A helical minibinder against ribosomal protein L18e

The surface this binder covers on the 50S ribosomal protein L18e, from a Candidatus Bathyarchaeota archaeon, is built around a short strand near the end of the chain. The strand is flanked by a helix on each side, with neighbouring strands and loops completing the site. The surface is chemically mixed, with hydrophobic side chains lying among charged ones and stretches of accessible backbone.

The target sequence is: MSRSPELRSRAARKVLLAVEESAKHSRFWKSVEEILSKSRSRRAEVNIGKIARLTKPGDKIVVPGKVLGGGSIKHAVTVAALSFSSTALNKLRAAGCNVMQIDEFAKVEPKGSGVKIIV

The starting binder, 78 residues long, is: MSEEERAQRRLARLMMLRNLKEAYYALREAGMSREEAIERLKKIREIQIKFAYPHYGIDPEEYRRFAEELLRELREEQ

Folding the sequences together gives this model.
């Protein structure tokens, strides 16, 4: 699979627009917007092992970047990101995590109350 | 409950069901039989209800009914 520009595609622009709209009414989403708008080279690449170490069961998190499959997780969290490796998806879902895109998550958590940002 | 809140709940339920379906395929890829994977999904369903979505107002019995239909569909796949 060739590498494509992550935020130049229609899907990436959809995510940015959704975050921009939510940021009008939420300091949390404003923080996410600022991270996503600064630099593509600063996008997070976060392994599930780091997610496991920084979270407790039931936590809700946003990764402003890509989630990678390194490590393991044994408890359920809600994880939203720009993208996930196939290994990360498999491990997160097998642990009972709720995995979604950032634009989907903004619709169900428009204020972002209690949500952590992991980079 | 407002129409917006109803739509938000419906979206959250769809996301939970999608994640449950994808967990099935992850377990099968890891070597579980169809029956073993389905039994594990019942446990994941309860984890989803307990930890992930209490604030979305999802009725646990309603979610279990949707999840059971999904489990039936998975049992019927080739």

All structures and binding outcomes here are computational estimates, and none has been measured.

The binder's first helix does most of the touching. Its Q8 and L11 meet the end of a target helix around V108, and its M15 rests on target M100 and E104. Binder R18 and N19 reach the target strand at V99, while E22, A23, A26 and E29 follow the target helix bearing N90 and R93. From the binder's second helix, I44 meets target G96, F51 meets P57, Y53 meets N98, H55 meets K60, and Y56 meets V108 and E109. Each round makes a substitution in the running best, which at first is this design.

In round 1, the modelled interface after R18->S is plausibly less stable. Binder R18, on the first helix, forms a salt bridge with target E104 and a hydrogen bond to the backbone of V99, despite lying near the like charge of R93. The short serine keeps no steady contact, and binder N19 also loses its hydrogen bond to R93. The arginine's bonds seem to be worth more than any repulsion it brings.

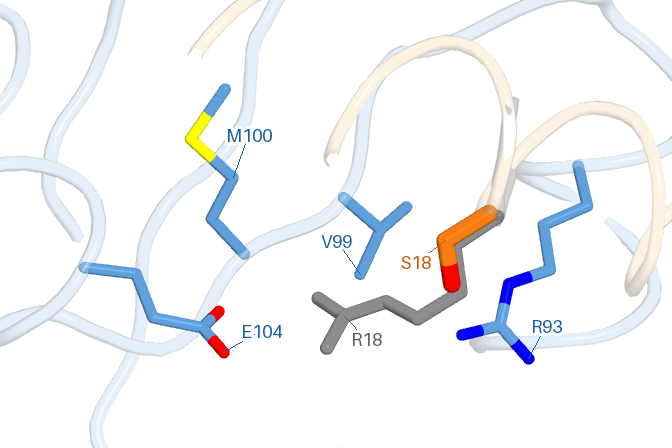
R18->S is shown near target R93, V99 and E104, with the old side chain in gray, the new one in orange and target residues in blue. Dashes in these pictures mark polar contacts in a single prediction; the text counts only contacts that most of the models share.

Round 2 makes F51->V, which, if tested, should come out level with the running best. On the binder's second helix, the phenylalanine lies against P57 in a target loop. Valine rests on the adjacent G58 instead, and binder Q8 stops packing against target V108. A smaller hydrophobic group apparently serves about as well as the ring, but with no predicted gain, F51 stays.

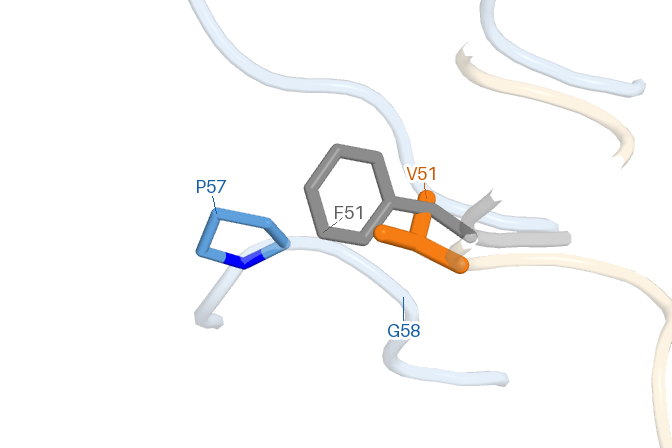
F51->V is shown beside target P57 and G58.

In round 3, the F51->R variant is predicted to bind less avidly than the running best. Arginine still lies against target P57, and binder Q8 again loses its packing on V108. Since valine shares that loss without a penalty, the likelier cause is the charge, placed against a proline and glycine that offer it no counter-charge.

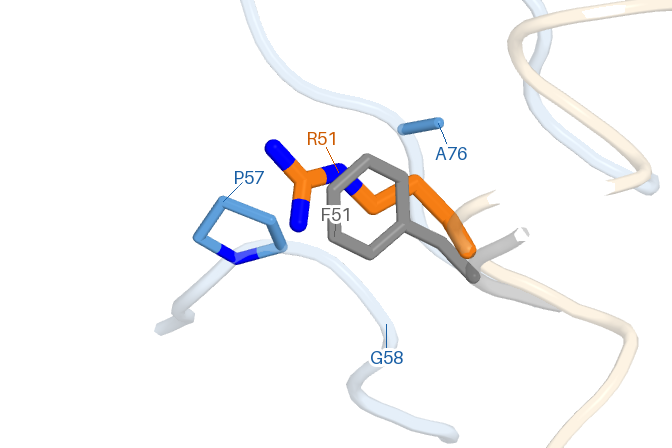
F51->R is shown with target P57, G58 and A76.

Round 4 brings L11->K, which is predicted to compromise binding. Binder L11 nestles against target K107 and V108, whereas lysine only grazes them. Binder Q8 also slips off V108, and R18 no longer sits close to target R93. A branched hydrocarbon suits valine and the carbon stem of a lysine, so the swap probably gives up good packing while bringing positive charges together.

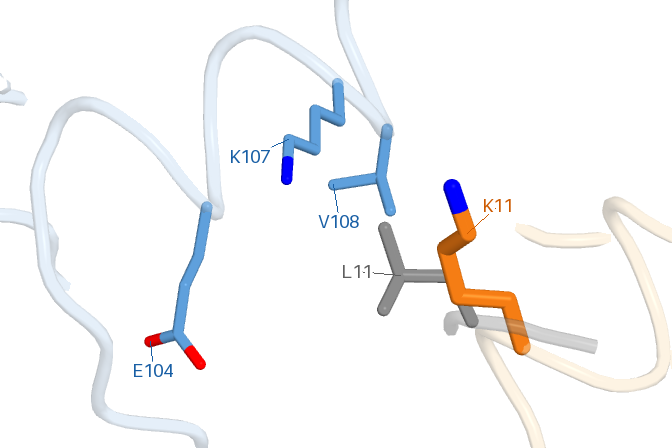
L11->K is shown facing target E104, K107 and V108.

For round 5, Q8->W, the predicted binding outlook is negative. Binder Q8, early in the first helix, packs against target V108 and hydrogen bonds to its backbone. With tryptophan, the modelling cannot place the binder reliably, so there are no new contacts to interpret. The large, rigid ring may be hard to accommodate here.

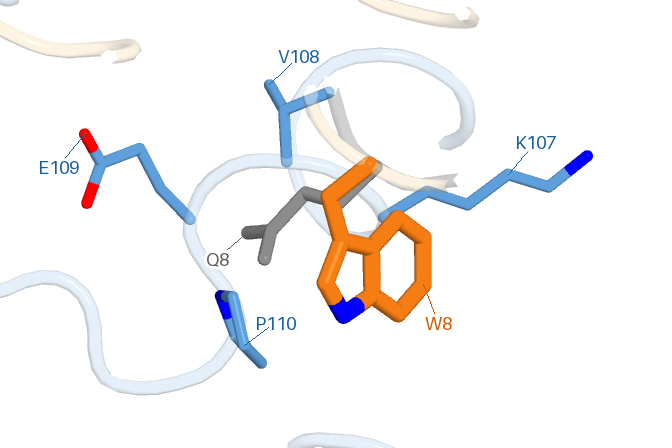
Q8->W is shown near target K107, V108, E109 and P110.

Bearing Q8->R in round 6, the binder is expected to bind the target more strongly. The glutamine's hydrogen bond goes, but arginine stretches across target K107, V108 and P110, and binder H55 gains a hydrogen bond to target K60. A long, flexible side chain with a flat tip may cover the end of this target helix better. Q8->R is carried forward in the running best.

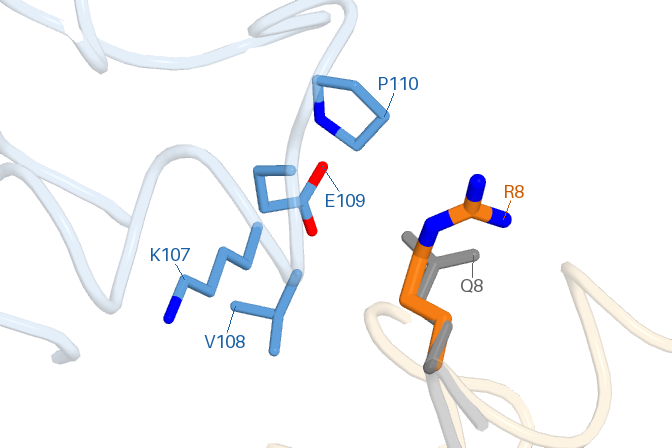
Q8->R is shown alongside target K107, V108, E109 and P110.

In round 7, R8->K leaves a modelled interface that is plausibly less stable. Lysine keeps the positive charge but makes only glancing contact with target K107, V108 and P110, where arginine sits snugly. Charge alone therefore seems insufficient, and the reach and broad face of arginine's guanidinium group probably matter.

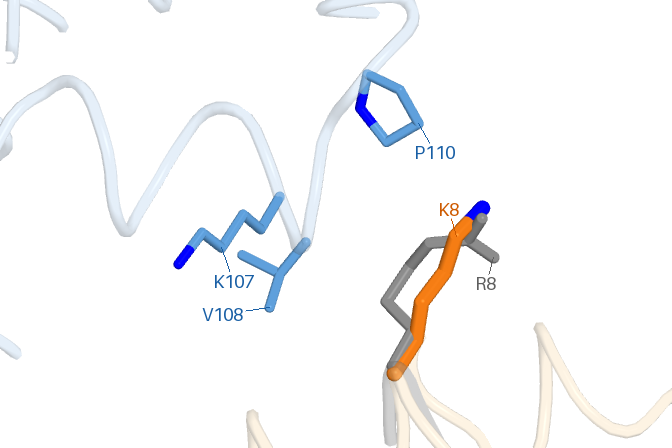
R8->K is shown next to target K107, V108 and P110.

Round 8 makes I44->F, which should fall behind the running best if tested. Binder I44, on the second helix, rests on target G96, where the lack of a side chain allows a close approach. Phenylalanine touches both A95 and G96, but binder A26 loses contact with target N90. The bulkier ring may nudge the first helix away, so a wider local contact need not help the whole interface.

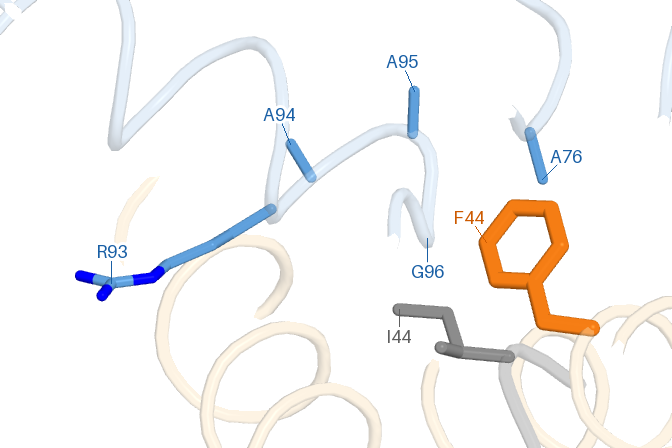
I44->F is shown by target A94, A95 and G96.

In round 9, the F51->K variant is predicted to bind far less avidly than the running best. In the current design, binder F51 covers both P57 and G58 of the target, and with lysine no dependable bound arrangement emerges. Together with the valine and arginine results, this suggests that the loop accepts hydrophobic groups of different sizes but disfavors a positive charge.

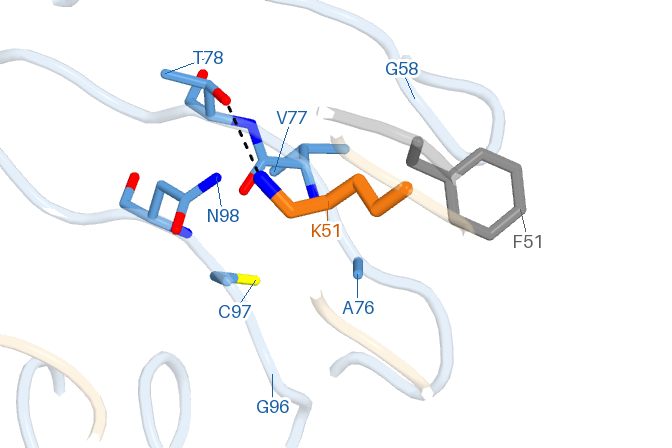
F51->K is shown with target G58, A76, T78 and N98.

Round 10 brings N19->Q, which is computed to compromise binding severely. Binder N19 lies at the centre of the site, packing against target N98 and V99 and hydrogen bonding to R93 and the V99 backbone. Glutamine leaves the binder's position on the target uncertain. It offers the same amide on a stem one carbon longer, which suggests that these hydrogen bonds depend on exact reach.

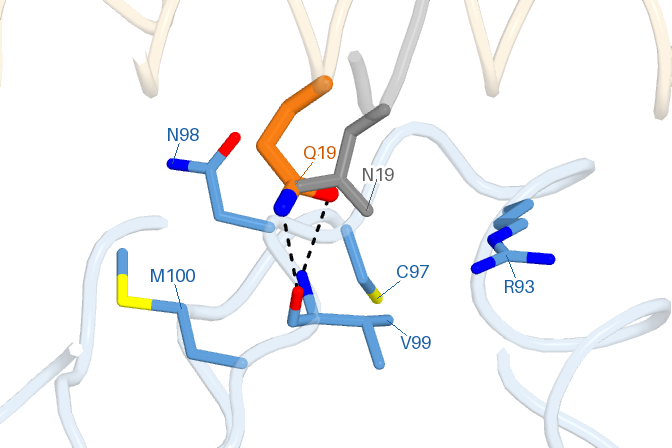
N19->Q is shown facing target R93, N98 and V99.

For round 11, Q48->K, the predicted outlook is strongly negative. In the running best, Q48 on the binder's second helix hydrogen bonds to target N98. Lysine also bonds to N98 and adds a bond to the backbone of G96, while binder A26 comes away from target N90. These contacts do not explain so large a drop, though confining a charge within the interface may be costly.

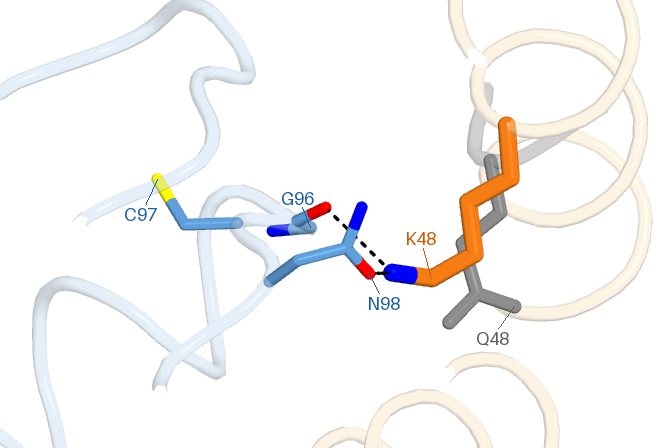
Q48->K is shown near target G96, C97 and N98.

With Q48->R in round 12, the binder is expected to bind much less strongly. The glutamine's link to target N98 gives way to a complex that cannot be modelled with confidence. Both long, positive side chains fare badly here, so the position probably suits a neutral amide, which can both donate and accept hydrogen bonds.

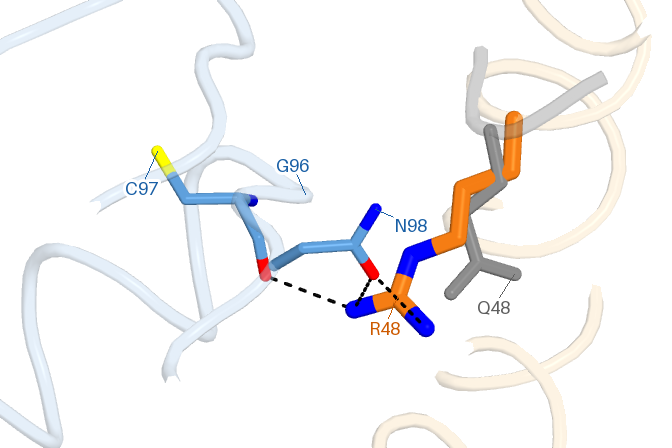
Q48->R is shown near target G96, C97 and N98.

In round 13, the modelled interface after E22->Y is plausibly more stable. Binder E22, on the first helix, packs against target R93 but forms no salt bridge with it, despite the opposite charges. Tyrosine lies against the same residue, and binder E29 regains the hydrogen bond to target N90 seen in the starting design. An aromatic ring offers arginine a broad surface and possibly a cation–pi interaction, which may account for the gain. E22->Y joins Q8->R in the running best.

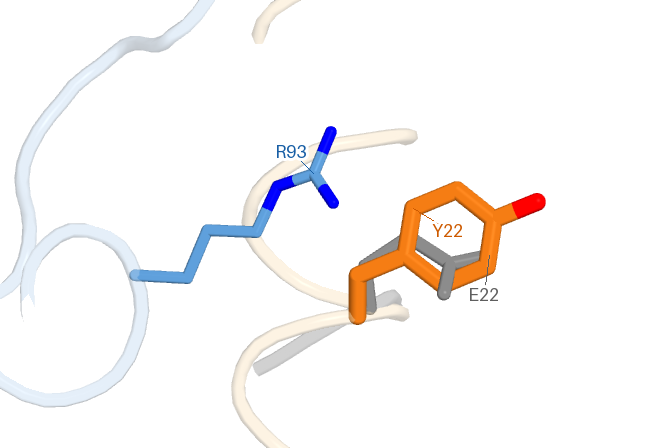
E22->Y is shown against target R93.

Round 14 makes M15->H, which in a test should come out behind the running best. Methionine and histidine both pack against target M100 and E104, so the contacts alone do not separate them. A rigid, polar ring is presumably a poorer match for the hydrophobic surface of M100 and the carbon stem of E104.

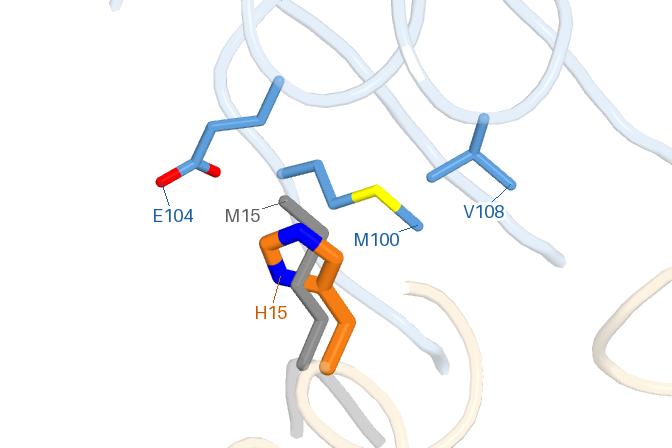
M15->H is shown with target M100, E104 and V108.

In round 15, the R8->E variant is expected to bind less avidly than the running best. By now binder R8 hydrogen bonds to the backbone of target K107 as well as lying across K107, V108 and P110. Glutamate touches only P110. It is shorter and cannot donate a hydrogen bond, and its negative charge is probably unwelcome at the end of a helix, where backbone carbonyls point outward.

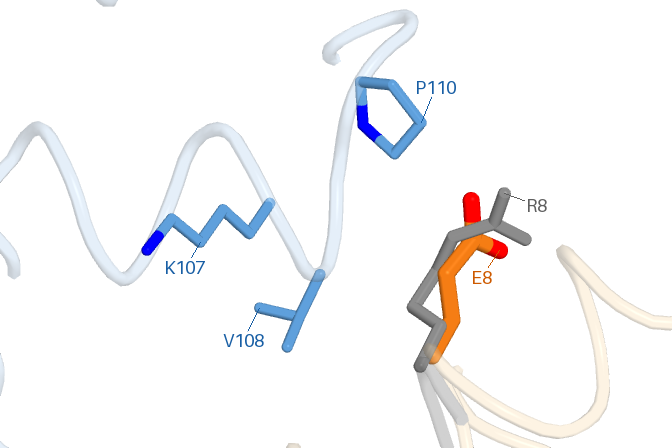
R8->E is shown beside target K107, V108 and P110.

Round 16 brings M15->I, which is predicted to boost binding. Isoleucine rests on target M100 and E104 just as methionine does, so the contacts give no direct reason. It is hydrophobic, unlike histidine, and less flexible than methionine, so it may fit this patch while giving up less freedom on binding. M15->I is kept.

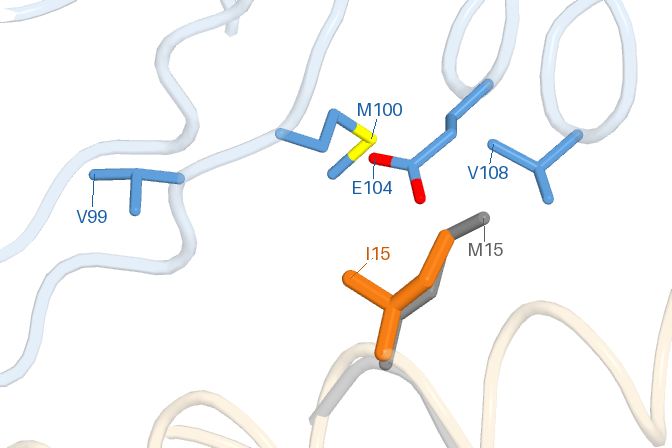
M15->I is shown with target V99, M100, E104 and V108.

The best design overall carries Q8->R + E22->Y + M15->I. It has a confidently modelled interface and is predicted to bind far better than the starting design.

Its sequence is: MSEEERARRRLARLIMLRNLKYAYYALREAGMSREEAIERLKKIREIQIKFAYPHYGIDPEEYRRFAEELLRELREEQ

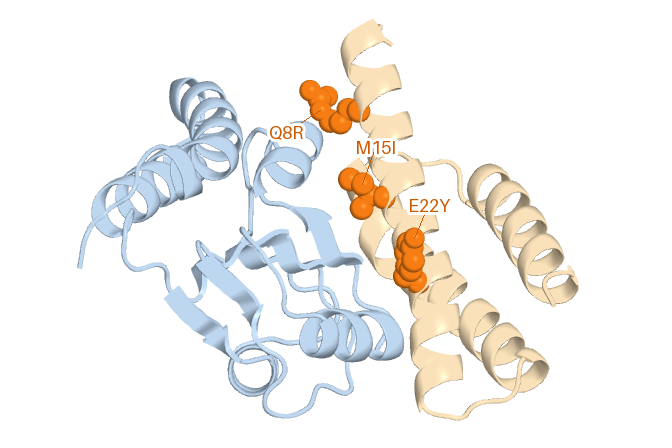
The whole final complex is shown with the target in pale blue, the binder in pale orange and the side chains that differ from the start as orange spheres.

The predictions favor a binder whose first helix carries the interface. At its centre, they favor asparagine at position 19, reaching target R93 and the V99 backbone, and arginine at 18, pairing with target E104. At one end, arginine at 8 covers target V108 and P110 and bonds to the K107 backbone. Between them, branched hydrophobic side chains do well, with leucine at 11 against target K107 and V108, and isoleucine at 15 against M100 and E104. Toward the other end, tyrosine is preferred to glutamate at 22, against target R93.

On the binder's second helix, the predictions favor isoleucine over phenylalanine at 44, by target G96, and neutral glutamine at 48. Position 51 takes phenylalanine or valine at the target's P57 and G58 loop. The predictions disfavor lysine at 11, histidine at 15, serine at 18, and tryptophan, lysine or glutamate in place of arginine at 8. Above all, they argue against lengthening the amide at 19 or putting a positive charge at 48 or 51.